The target was the phosphotransferase system EIIB component type 2/3 domain-containing protein.

Target sequence: MKIILVCCGSGVATSPQVANKINDFLADKELDDVVQAEPHPVETAKSRIETNPNIIVYVGIAPADDDLRETIEENNVTEIVGVPWLTGIGENEANAKVLAAVELATQKPTQ

Starting nanobody, numbered sequentially along the chain: EVQLVESGGGLVQPGGSLTLSCAASGFTSSSPFDAWYRQAPGKKRELVAGITREGGIIYMDSVKGRFTISRDNAKNSVYLQMNSLRAEDTAVYYCARLEFDPDTGEEEWHWGQGTLVTVSS

Predicted starting complex, target first:
Amino acid sequence: MKIILVCCGSGVATSPQVANKINDFLADKELDDVVQAEPHPVETAKSRIETNPNIIVYVGIAPADDDLRETIEENNVTEIVGVPWLTGIGENEANAKVLAAVELATQKPTQ
Amino acid sequence: EVQLVESGGGLVQPGGSLTLSCAASGFTSSSPFDAWYRQAPGKKRELVAGITREGGIIYMDSVKGRFTISRDNAKNSVYLQMNSLRAEDTAVYYCARLEFDPDTGEEEWHWGQGTLVTVSS
């Protein structure tokens, strides 16, 4: 199972909302048996990415800082900004980025 | 040249209030998304409040009922009214705007330099 890691600051419910939106989209594309979005605190993101090769995408409610971005790049993880799933603005483009990343990581055709 | 300039930070006692302002200049269109983020010492930057072009508003849970984001399009400015301040609100507050590059279609973040809010007795 491949993982889309969705992160926000502690005490904020935004990453569960974004993860739910992404999982609904994945289910609509019949990819929910291959990949899932999981919400976690942003403070855990670096360690999770460094230790779990199944993480293919990082979705942050804020852009990653320099330290986290270095870890993302070193582990060939795709960074996507999560704000479009909260607002609905740019959501189609964000979903397309998810599909592209899933295709690369799983080599499954996407639409 | 595009620019965001925050003002209004300072030292305030618990229970007090501050108003942060963000003046935008050099942008050629209305903002799709304006926001306030904050970063406390030793913490990652987090979303505090956001407002969309259409007037949709998002708050982080811990500030709901205490903070109010607003926008004055005539002044090209975004505000954060902070009431009932607590020690945990101590952070550098950043004004942010998310735009799309018209030539590439990519997301482009613009950030102010930050204004420090300290809540302490």
């Amino acid at each position: 199972m491949k993982i889309i890691l969705v992160c926000c600051g502690s005490g904020v419910a935004t990453s569960p909302q974004v993860a739910n939106k992404i999982n609904d989209f994945l289910a609509d594309k019949e990819l929910d048996d291959v990949v899932q979005a999981e919400p976690h605190p942003v403070e855990t993101a670096k360690s999770r990415i460094e230790t779990n090769p199944n993480i293919i995408v990082y979705v942050g409610i804020a852009p990653a800082d320099d330290d986290l971005r270095e870890t993302i790049e070193e582990n060939n993880v795709t960074e996507i900004v999560g704000v479009p799933w909260l607002t609905g603005i740019g959501e189609n483009e964000a979903n397309a980025k998810v599909l592209a990343a899933v295709e690369l990581a799983t080599q499954k055709p996407t639409q | 040249e595009v620019q965001l300039v925050e003002s209004g930070g300072g030292l305030v006692q618990p229970g007090g209030s501050l108003t942060l302002s963000c003046a935008a200049s050099g942008f050629t269109s209305s903002s799709p998304f304006d926001a306030w983020y904050r970063q406390a010492p030793g913490k990652k930057r987090e979303l505090v409040a956001g407002i969309t072009r259409e007037g949709g508003i998002i708050y982080m849970d811990s500030v709901k009922g205490r903070f109010t984001i607003s926008r004055d399009n005539a002044k090209n400015s975004v505000y954060l009214q902070m009431n009932s301040l607590r020690a945990e609100d101590t952070a550098v507050y950043y004004c942010a705007r998310l735009e799309f590059d018209p030539d590439t279609g990519e997301e482009e973040w613009h950030w102010g330099q930050g204004t420090l809010v300290t809540v302490s007795s």

All structures and binding outcomes here came from computed predictions, and none was measured.

The first trial swapped L to V at position 98, in the nanobody's CDR3 loop, where the leucine rested against target V83. The swap was predicted to impair binding, and the starting design remained the incumbent. The variant could not be placed reliably on the target. Valine is also hydrophobic but is shorter, so it may have lacked the necessary reach.

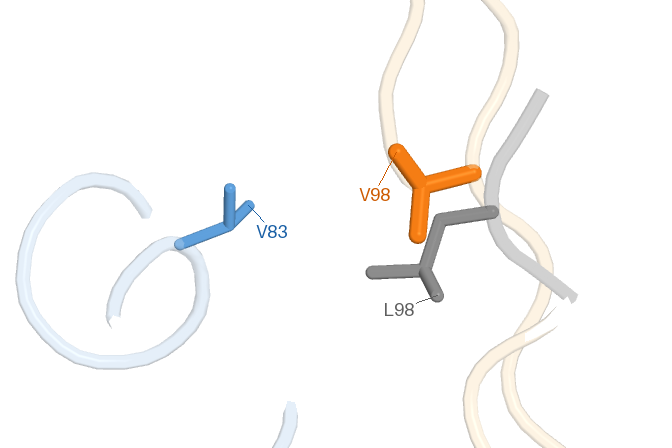
L to V at position 98 beside target V83, with the old side chain in gray, the new one in orange and target residues in blue. The close-ups each come from a single predicted structure, whose polar contacts are dashed; the description keeps to bonds found in a majority of the models.

The second trial changed W to M at position 109, a CDR3 site that lay against target P63, V81 and V83. Predicted affinity was much lower. No dependable model of the complex emerged, but a flexible methionine was probably a poor substitute for a flat, rigid ring on this nonpolar patch.

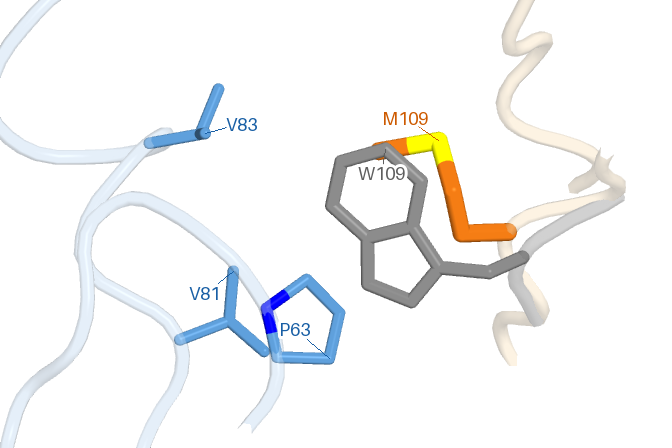
W to M at position 109, overlaid on the earlier design's pose, with target P63, V81 and V83.

In CDR2, the next swap was T to L at position 52, where the threonine touched target T87 and I89. This variant was predicted to bind far worse. Its placement was uncertain, though the larger leucine may have crowded a site suited to a compact residue.

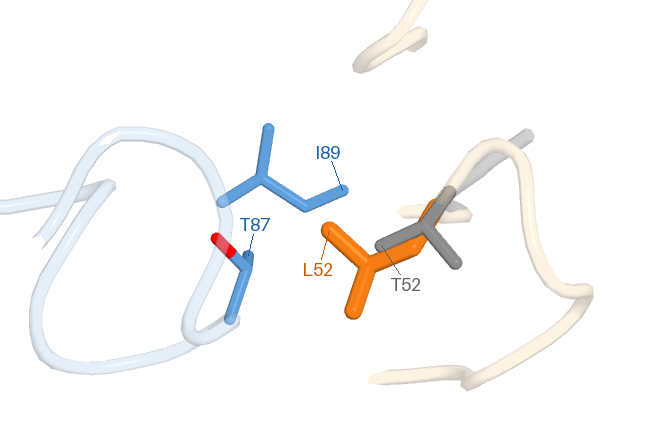
T to L at position 52, overlaid on the earlier design's pose, with target T87 and I89.

The fourth trial swapped P to L at position 32 in CDR1, where the proline only grazed target I89. The change was predicted to be deleterious. It yielded no trustworthy bound structure, and so faint an original contact did not explain the loss.

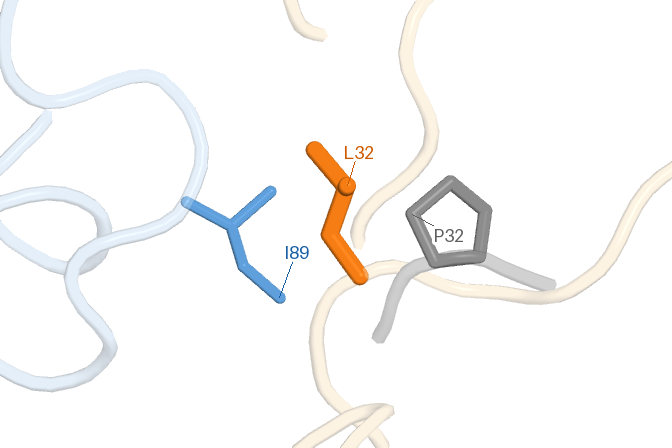
P to L at position 32, with target I89.

Next came F to L at position 33, whose ring sat against target V83 and T87. Predicted affinity fell sharply. The binding geometry was left unresolved, but the result suggested that hydrophobic character alone could not replace the broad face of phenylalanine.

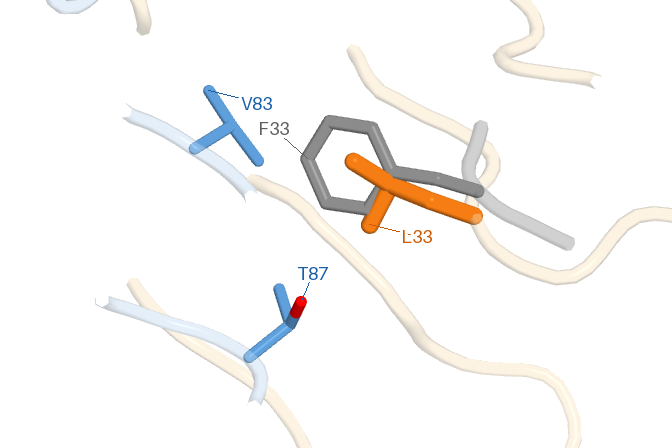
F to L at position 33, with target V83 and T87.

The sixth trial changed L to G at position 98, removing the side chain that met target V83. This was predicted to impair binding severely. No convincing complex was obtained. Glycine cost more than valine had, consistent with a space that needed filling, although added backbone flexibility may also have contributed.

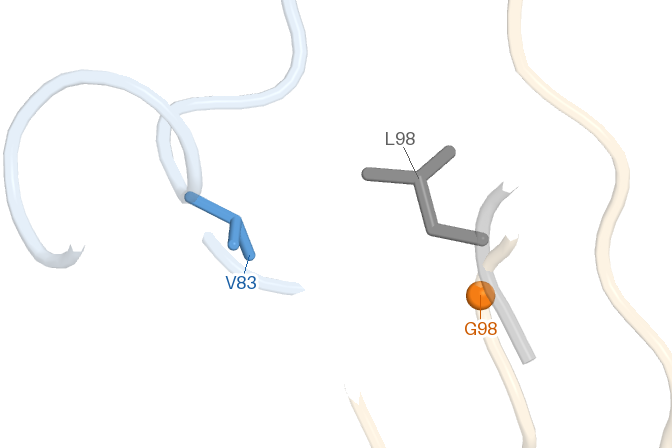
L to G at position 98, with target V83.

The seventh trial swapped F to T at position 33, putting a small polar residue where the ring had met target V83 and T87. The variant was predicted to bind much worse, leaving the starting design as the incumbent. Its contacts could not be assigned with confidence. Together with the leucine result, this pointed to a need for the size or flatness of an aromatic ring.

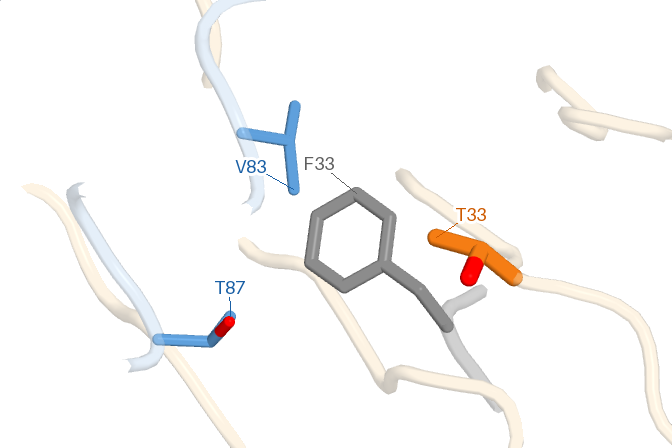
F to T at position 33, with target V83 and T87.

The eighth trial changed L to W at position 98, where the leucine's partner was target V83. The swap was predicted to improve binding and was carried forward. Tryptophan kept that contact and extended to target P84 and I89. Elsewhere, binder F100 gained contact with target E93, and binder W111 with target A62. The broad indole probably covered hydrophobic surface that leucine, valine and glycine could not span.

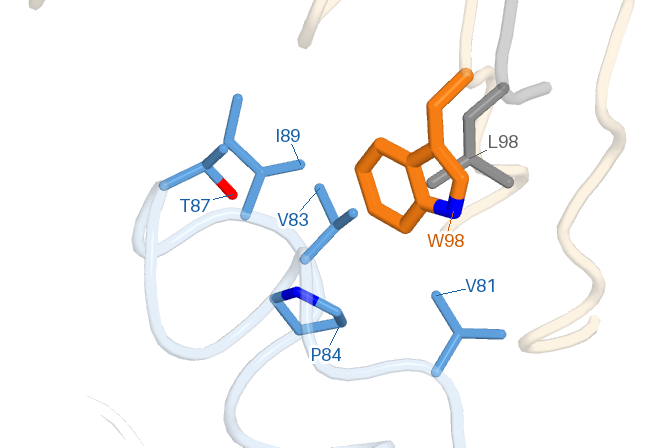
L to W at position 98, with target V81, V83, P84, T87 and I89.

The ninth trial swapped G to K at position 56, a CDR2 site with no persistent target contact. Predicted affinity was higher, and this variant became the incumbent. The lysine formed a hydrogen bond to the backbone of target L86, while binder E46 gained one to the backbone of target S10. A long side chain ending in a donor group apparently bridged a gap that glycine could not.

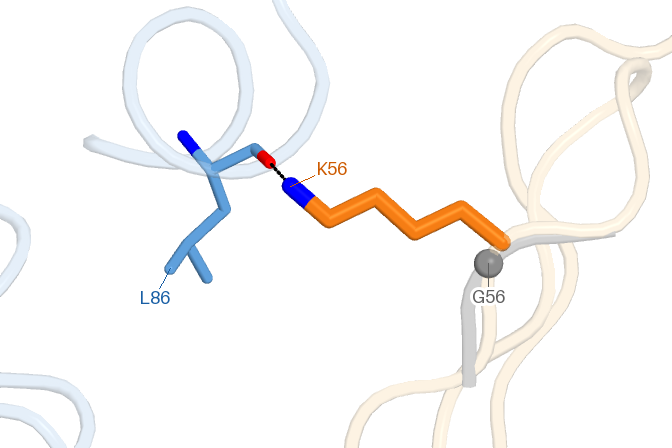
G to K at position 56, with target L86.

The tenth trial changed W to N at position 98, replacing the ring that covered target V83, P84 and I89. It was predicted to bind worse, so tryptophan stayed. Asparagine made no lasting contact with the target. Binder Y37 also lost its packing against target I61, and binder E107 its salt bridge to target K97. A small polar group seemed unable to hold this nonpolar patch, loosening other parts of the interface as well.

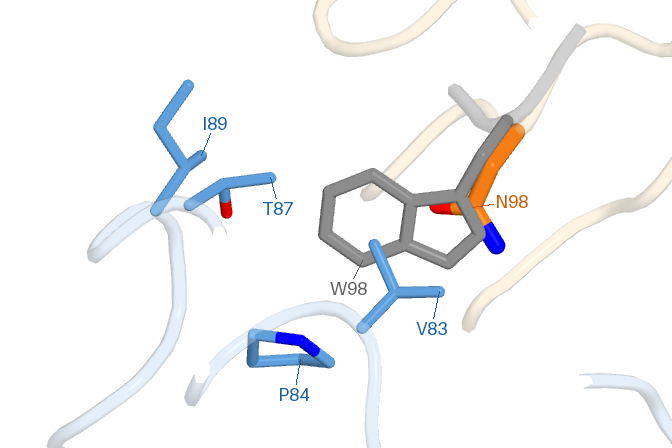
W to N at position 98, with target V83, P84, T87 and I89.

The following swap was K to W at position 56, where the lysine bonded to the backbone of target L86. Predicted affinity was lower, and lysine was retained. Tryptophan found no stable partner, and the hydrogen bond from binder E46 to target S10 disappeared too. The benefit of lysine therefore probably came from a well-placed donor rather than from bulk.

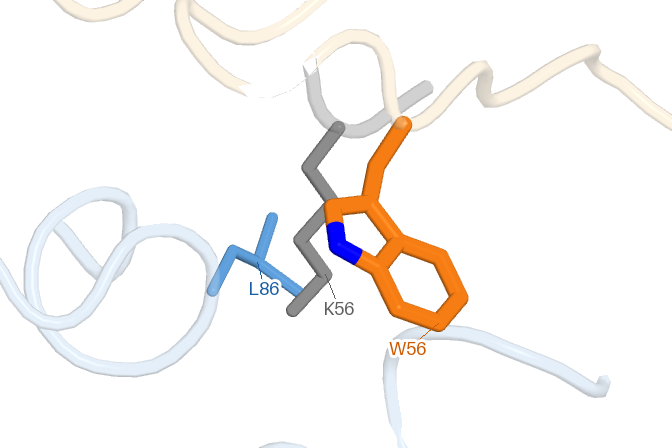
K to W at position 56, with target L86.

The twelfth trial swapped T to H at position 52, where the incumbent's threonine lay against target T87. This was predicted to be deleterious and was not kept. Histidine touched both T87 and I89 on the target, but binder P32 and W98 lost their contacts with that isoleucine. As may have happened with leucine, a larger residue here seemed to take up room at its neighbours' expense.

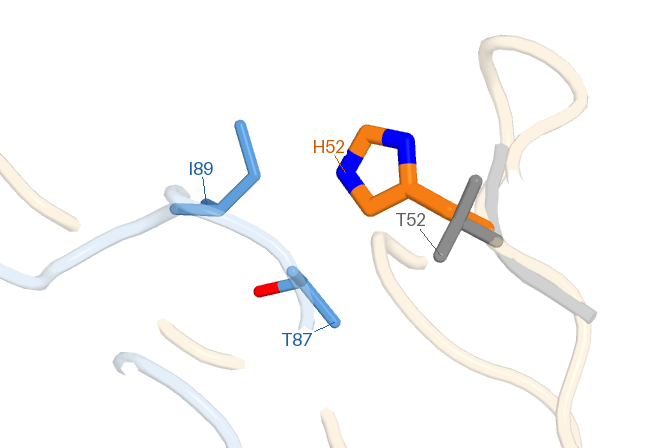
T to H at position 52, with target T87 and I89.

The thirteenth trial changed W to F at position 109, where the tryptophan by then contacted target A62, P63, V81 and V83. The swap was predicted to be beneficial and joined W98 and K56 in the incumbent. Phenylalanine touched only target P63 and V81, so the contacts alone did not explain the gain. Given the methionine result, the site plausibly favored an aromatic ring, with the smaller one fitting more comfortably once the binder carried W98.

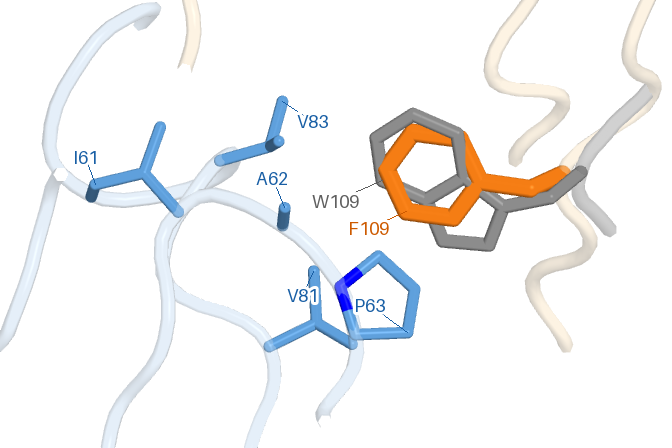
W to F at position 109, with target I61, A62, P63, V81 and V83.

Next was F to K at position 109, exchanging the ring on target P63 and V81 for a charged chain. Predicted affinity was far lower, and phenylalanine remained. The variant had no reliable bound arrangement. Losing the ring and bringing a charge onto nonpolar surface were both likely to be costly.

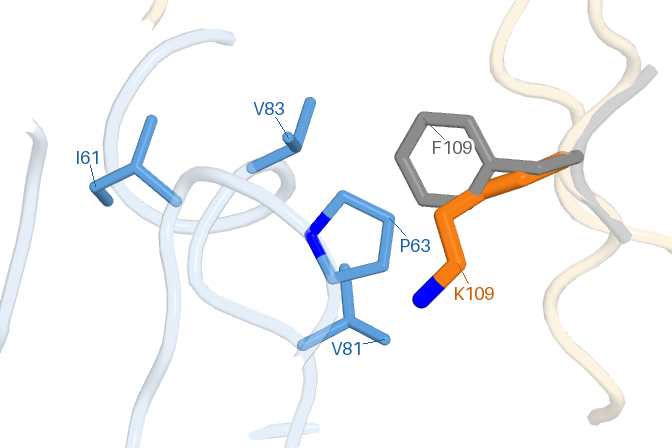
F to K at position 109, with target I61, P63, V81 and V83.

The fifteenth trial swapped P to Y at position 32, where the incumbent's proline rested on target I89. The variant was predicted to bind better and became the incumbent. Tyrosine only brushed that isoleucine, so direct contact offered no explanation. An effect on the shape of CDR1 was possible, but simply removing proline seemed insufficient, since leucine had been unfavorable in the starting design.

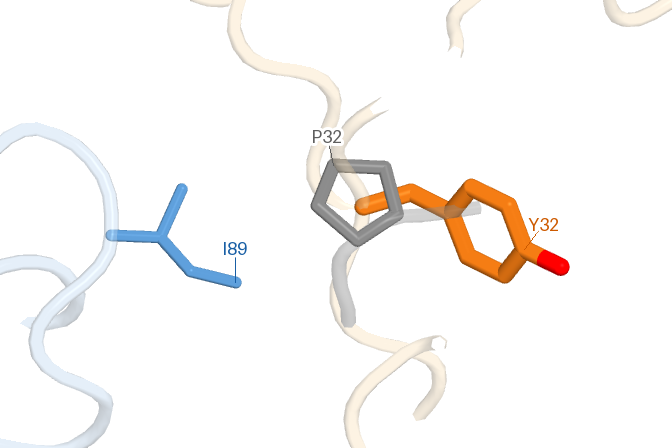
P to Y at position 32, with target I89.

The sixteenth trial changed W to Y at position 98, where the indole spanned target V83, P84 and I89. The swap was predicted to be roughly neutral, and the incumbent kept its tryptophan. Tyrosine preserved those contacts and added target V81, while binder K43 lost a hydrogen bond to target S10. Either large aromatic residue appeared able to cover the patch.

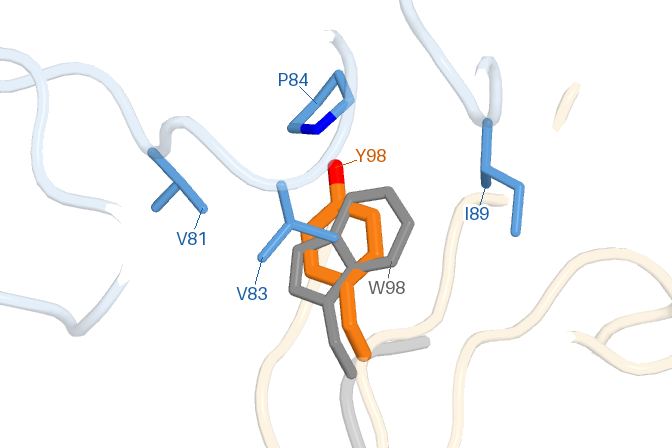
W to Y at position 98, with target V81, V83, P84 and I89.

The best design overall combined P to Y at position 32, G to K at position 56, L to W at position 98 and W to F at position 109. It was predicted to bind far better than the starting nanobody, and its interface was modelled with confidence.

Final sequence: EVQLVESGGGLVQPGGSLTLSCAASGFTSSSYFDAWYRQAPGKKRELVAGITREGKIIYMDSVKGRFTISRDNAKNSVYLQMNSLRAEDTAVYYCARWEFDPDTGEEEFHWGQGTLVTVSS

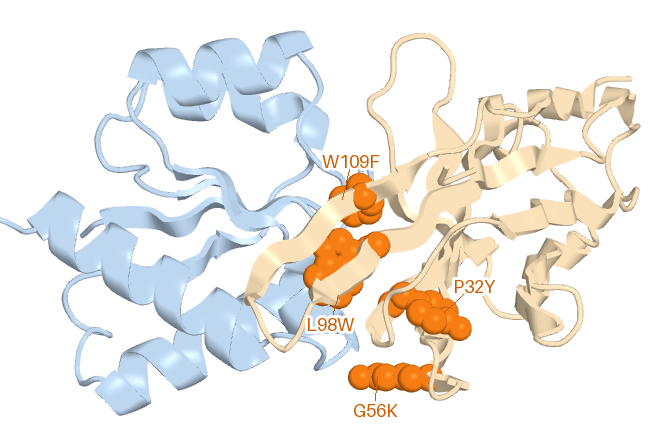
The whole final complex, with the target in pale blue, the binder in pale orange and the side chains that differ from the start as orange spheres.

Above all, the predictions favored aromatic side chains against the target's largely nonpolar surface at P63, V81, V83, P84, T87 and I89. On the binder, that meant phenylalanine at position 33, tryptophan or tyrosine at 98, and phenylalanine in preference to tryptophan at 109. They also favored a compact threonine at 52, a lysine at 56 able to reach the backbone of target L86 and, for unclear reasons, tyrosine at 32.

Around this core, the modelled interface included binder Y37 and L47 on target I61, with salt bridges from binder K44 to target D65 and D67 and from binder E107 to target K97, although no swap tested these positions. The binder choices to avoid, judged by predicted affinity, were smaller nonaromatic residues at 33 and 98, flexible or charged chains at 109, added bulk at 52, tryptophan in place of lysine at 56, and leucine at 32.